Q: The target is a magnesium transporter MgtE intracellular domain-containing protein from Pseudomonadota.

Target sequence: MLFRILETHSNDVLLRALRAAVAAHRPAALRSLLHARGERAFARALGELSGRVIADALSMLPAPERAGVLQHLPRAARKRLHEVECADPRHVLHAHRVAMPPRLSASC

Starting minibinder: SVPKLYQILLDAPASDKDAYRALAKYVRERIKELKESGDEKYKEEIEDLEFLLKVIENFIKNQ

The structures and binding effects discussed here are plausible, but they are computed rather than measured.

What does E47Q/F51Q do to the binder in the first trial?

A: It is predicted to diminish binding sharply. On the binder's third helix, F51 rests against the target's A20, A21, A24, R26 and A29, while E47 only grazes R26. The variant has no reliable placement. A polar glutamine probably suits that alanine-rich patch poorly, though the two swaps aren't separated here.

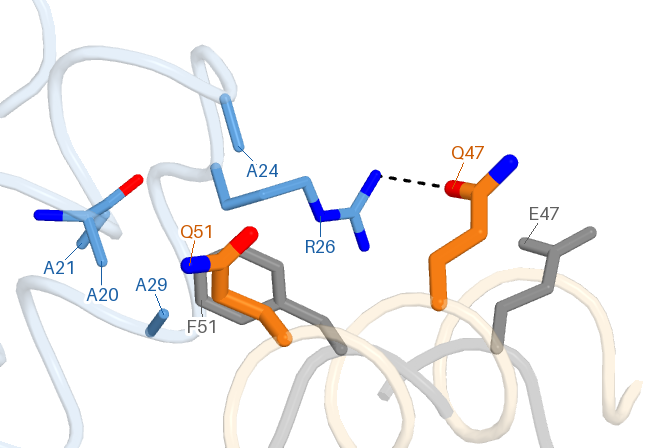
E47Q/F51Q beside target A20, A21, A24, R26 and A29, with old side chains gray, new ones orange and target residues blue. Each close-up shows one of several predicted models, with close polar atoms joined by dashes; the description keeps to bonds found in a majority of the models.

Q: What about Y6V/E47Y?

A: This pair is also predicted to diminish binding greatly. Y6, on the binder's first helix, covers target A29, S32 and L33. Valine may be too short to do the same, but no dependable complex emerges, and E47Y could contribute.

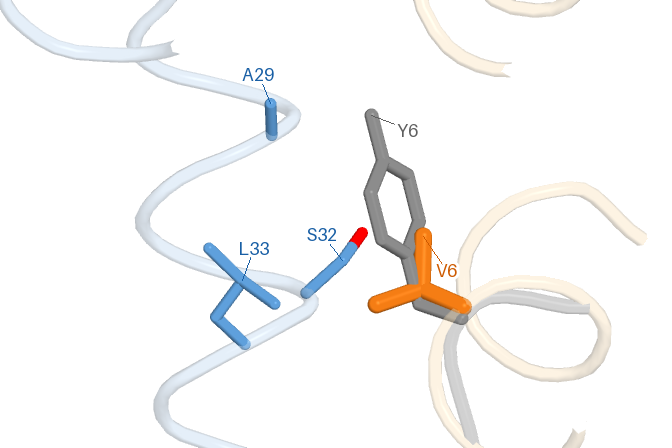
Y6V laid onto the earlier design's pose, near target A29, S32 and L33.

Q: And D11P/A12S?

A: Predicted binding diminishes steeply. The binder's D11 originally forms a salt bridge with target R37, and its A12 has a backbone hydrogen bond with target H9. The variant's position is uncertain. Proline removes the charge and, lacking a backbone NH, might distort the end of the first helix.

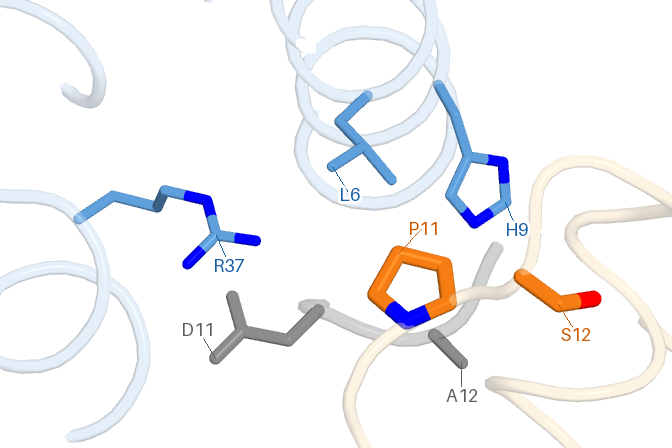
D11P/A12S laid onto the earlier design's pose, near target L6, H9 and R37.

Q: How does F51M fare alone?

A: It is predicted to diminish binding severely, leaving no trustworthy bound arrangement. Methionine is hydrophobic but flexible, so the target's alanine patch seems to need something more specific, perhaps the broad, rigid face of a ring.

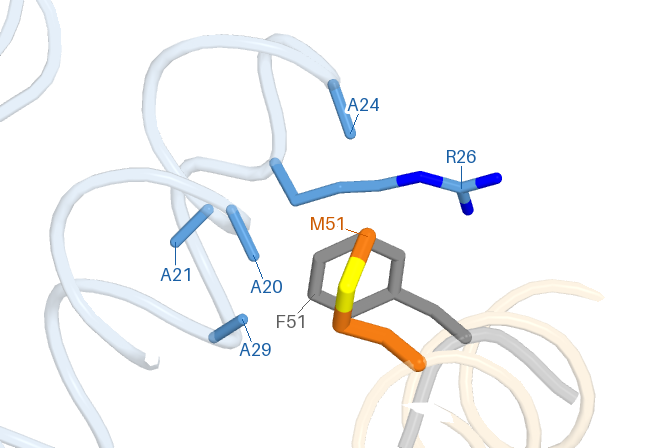
F51M with target A20, A21, A24, R26 and A29.

Q: What happens with D11E/A12S?

A: These swaps are predicted to diminish binding. The binder's E11 keeps the negative charge but not the salt bridge with target R37, and its S12 only brushes target V13, with the bond to target H9 gone. Binder L10 also loses its backbone hydrogen bond with R37, suggesting that this whole stretch shifts.

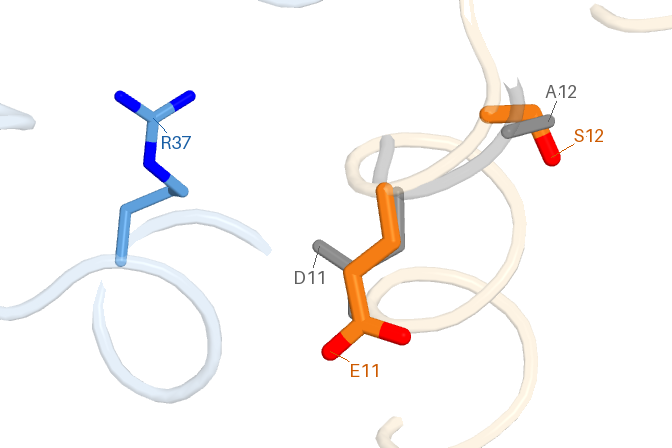
D11E/A12S near target R37.

Q: And L10F/F59I?

A: Binding is predicted to diminish here too. The binder's L10 nestles among target V13, L14, L33 and R37. Phenylalanine keeps those neighbors and adds target A36, but loses the backbone bond with R37. Binder F59 touches target V13 and R16, whereas isoleucine reaches only V13. The binder's D11 salt bridge and its Y6 contact with target A29 also disappear.

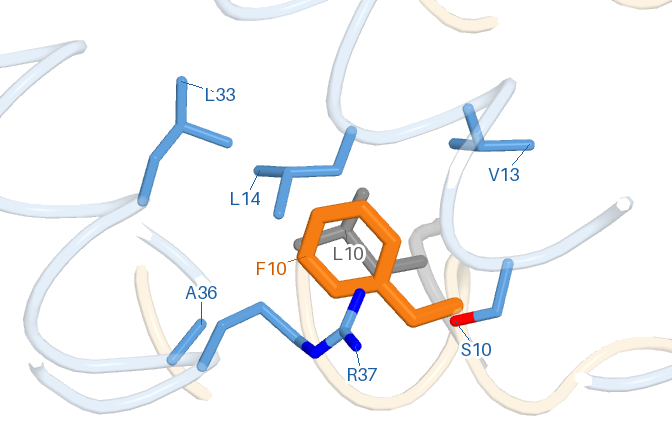
L10F among target V13, L14, L33, A36 and R37.

Q: What does Y6W do?

A: It is predicted to boost binding, and this variant replaces the starting sequence as the working design. Tryptophan meets the same target residues as tyrosine: A29, S32 and L33. No new partner explains the gain, though the larger ring may cover this mostly nonpolar surface more fully.

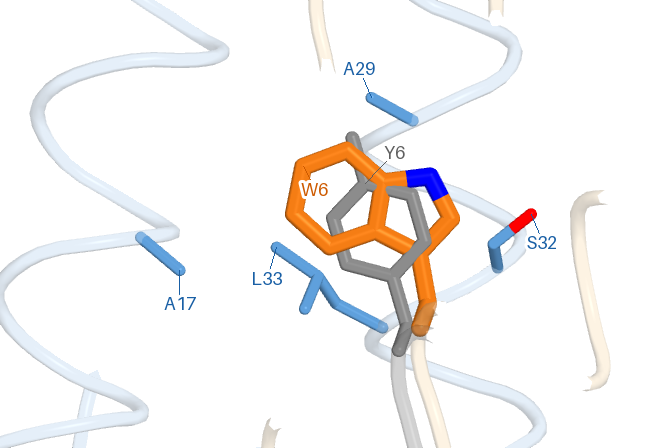
Y6W with target A17, A29, S32 and L33.

Q: With W6 in place, what about L10F alone?

A: That is predicted to diminish binding greatly. Leucine fits against target V13, L14, L33 and R37, while the phenylalanine variant can't be placed reliably. The ring may be the wrong shape for this site.

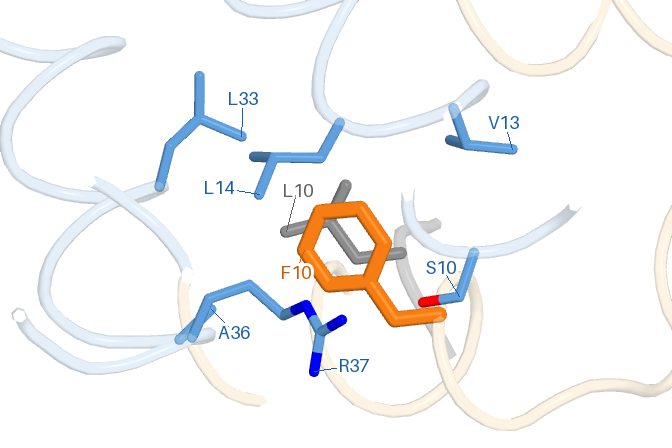
L10F beside target V13, L14, L33, A36 and R37.

Q: How does the P3N/F51E trial turn out?

A: Predicted binding is much diminished, with no convincing complex. The binder's P3 only skims target S32, whereas F51E puts a charge where a ring covered the target's alanines. Burying a carboxylate is costly, making that a plausible cause, although P3N may matter too.

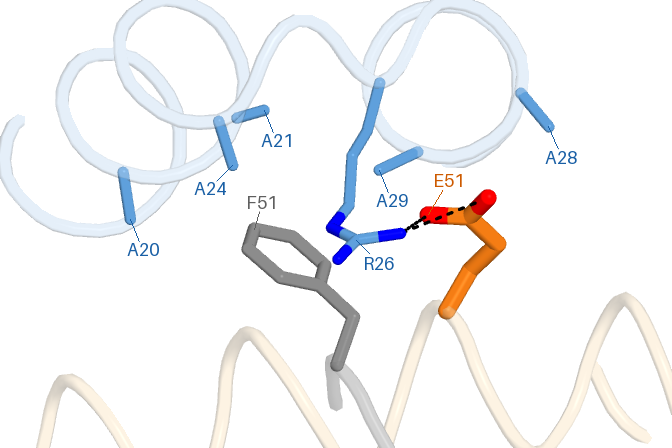
F51E near target A20, A21, A24, R26 and A29.

Q: And N62E?

A: It is predicted to leave binding about the same, so it isn't kept. Near the binder's C-terminus, a glancing contact with target R16 becomes a salt bridge. The attraction may simply be offset by the cost of displacing water and ordering flexible side chains.

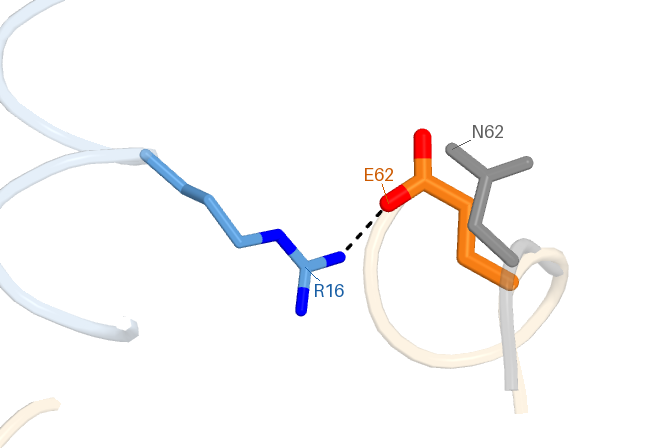
N62E beside target R16.

Q: What about L10Y/F51I?

A: Together they are predicted to diminish binding heavily, and the bound arrangement is unresolved. Tyrosine brings bulk and a hydroxyl to the site around target V13, L14 and L33, while isoleucine takes the ring away from the alanine patch. Either could be responsible.

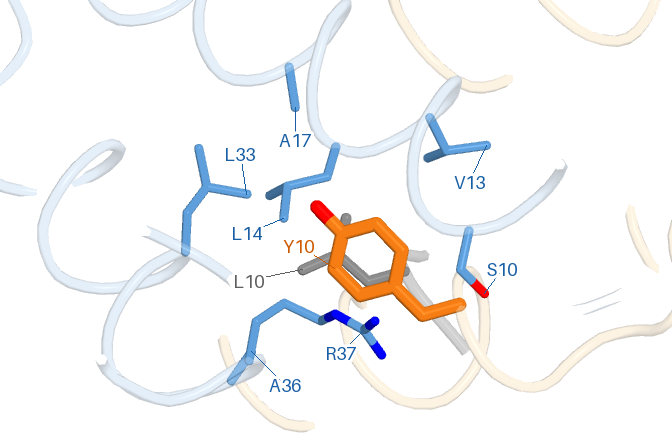
L10Y among target V13, L14, L33, A36 and R37.

Q: What does F51Y give?

A: It is predicted to diminish binding by a wide margin. The ring still meets target A24, R26 and A29, but packing against target A20 and A21 gives way to hydrogen bonds with their backbone. Those bonds probably don't repay burying a hydroxyl and disturbing the nonpolar fit.

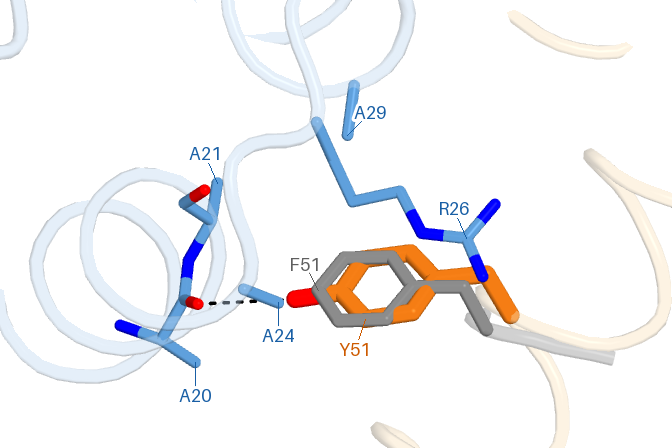
F51Y with target A20, A21, A24, R26 and A29.

Q: And W6S/E47Y?

A: This trial is predicted to diminish binding drastically, with no credible placement. Serine is unlikely to cover target A29, S32 and L33 as tryptophan does. As with Y6V, however, the swap comes with E47Y, at the fringe of target R26, so the lost ring can't take all the blame.

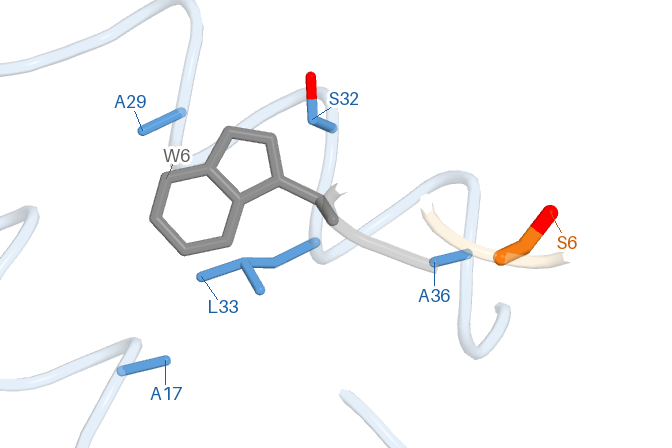
W6S laid onto the earlier design's pose, near target A29, S32 and L33.

Q: What comes of A12I/F59Q?

A: The pair is predicted to boost binding, and both swaps join W6 in the working design. In this background, neither alanine nor isoleucine at binder position 12 holds a lasting target contact. Binder Q59 keeps target V13 but gives up target R16, which binder N62 now lies against. These contacts don't clearly explain the gain, and neither swap can be credited alone.

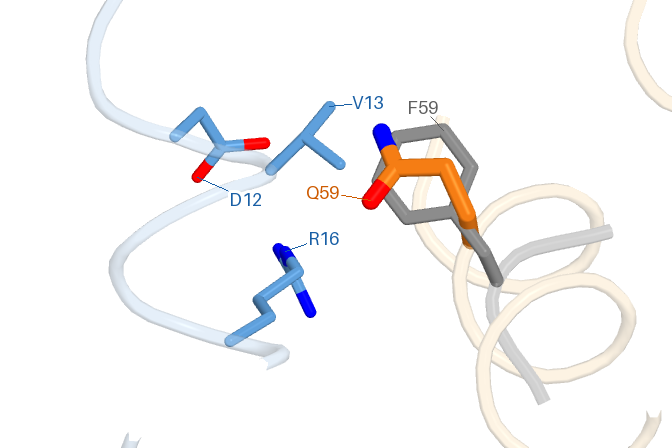
F59Q near target D12, V13 and R16.

Q: How does L10F/N58R compare with that?

A: It is predicted to diminish binding strongly. Binder F10 keeps leucine's neighbors but loses the backbone bond with target R37, and binder position 58 loses its faint touch on target R16. The binder's W6 trades target A29 for A17, its F51 leaves target A24, and its V55 leaves target A17. A new hydrogen bond from binder Y20 to target H9 apparently doesn't compensate.

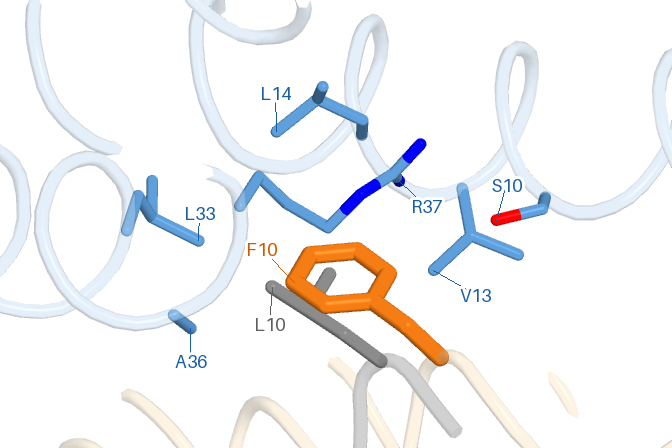
L10F with target V13, L14, L33, A36 and R37.

Q: And L10F by itself on this working design?

A: Again, predicted binding diminishes greatly. F10 adds target A36 and exchanges the backbone bond with target R37 for one with target S10. The binder's W6 shift, Y20 bond and loss of F51's contact with target A24 all recur, and its N62 leaves target R16. One bulkier side chain thus seems enough to displace the other anchors.

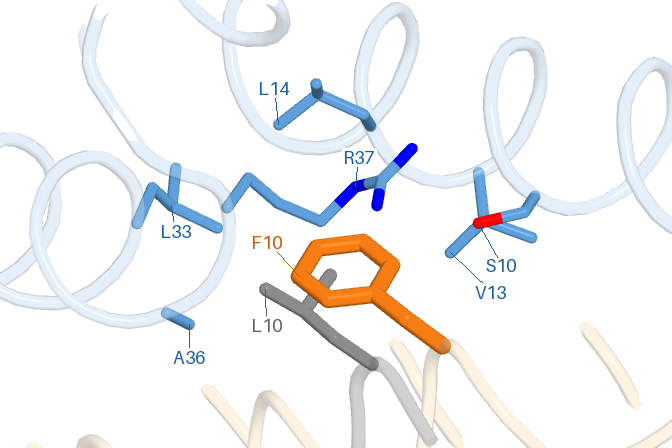
L10F among target S10, V13, L14, L33, A36 and R37.

Q: What about L10F/E47D?

A: It too is predicted to diminish binding sharply. F10 again bonds with target S10 instead of R37. Binder D47 gains a backbone hydrogen bond with target R26, which glutamate only grazed, and the binder's P3 and Q7 make new contacts with target A36. Yet its W6 again moves from target A29 to A17, while its F51 and V55 lose target A24 and A17, respectively. Extra peripheral contacts appear unable to rescue a disturbed center.

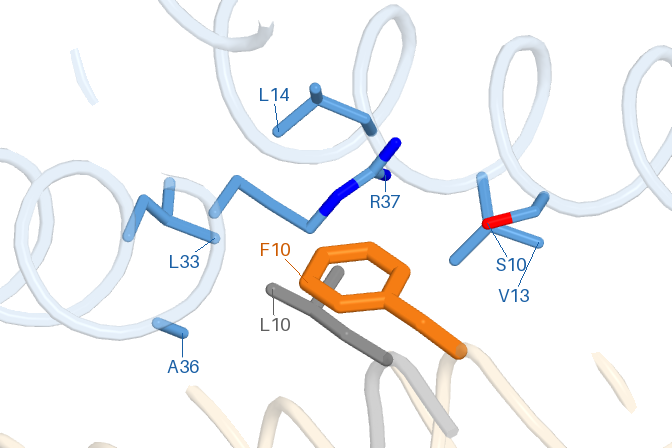
L10F near target S10, V13, L14, L33, A36 and R37.

Q: And A14P?

A: Predicted binding is essentially unchanged, and the swap is left out. Alanine and proline both lean against target H9, so this binder loop seems to accept the stiffer residue without benefiting.

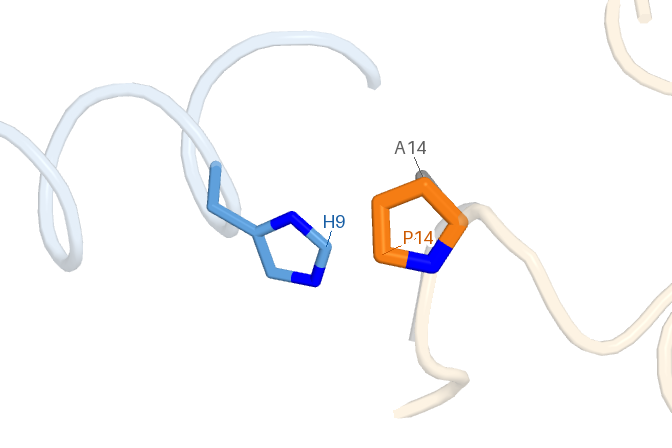
A14P beside target H9.

Q: Which design comes out best overall?

A: The one carrying Y6W/A12I/F59Q, which has a confidently modelled interface and is predicted to bind better than the start.

Its sequence: SVPKLWQILLDIPASDKDAYRALAKYVRERIKELKESGDEKYKEEIEDLEFLLKVIENQIKNQ

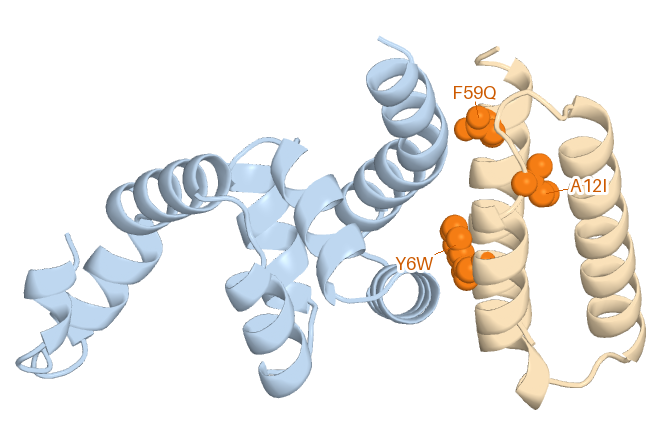
The whole final complex, with the target pale blue, the binder pale orange and the Y6W/A12I/F59Q side chains as orange spheres.

Q: So what does this target want from a binder?

A: The predictions favor closely fitted hydrophobic anchors at binder positions 6, 10 and 51. Position 6 prefers tryptophan to tyrosine over target A29, S32 and L33. Position 10 suits leucine, among target V13, L14, L33 and R37. Position 51 calls for phenylalanine on the target's alanine patch, where even methionine and tyrosine fare far worse.

Around these, the binder's Q7 meets target A36, its L9 and Q59 meet target V13, its A14 meets target H9, and its V55 meets target A17. Binder D48 forms a salt bridge with target R26, and binder N62 rests on target R16. I12 and Q59 are favored as a pair.

The predictions argue against aromatic rings at position 10, against replacing F51 and, less certainly, against small residues at 6 or altering D11 and A12 together. They give little reason to add a hydrogen bond or salt bridge for its own sake, especially at the expense of the anchors' fit.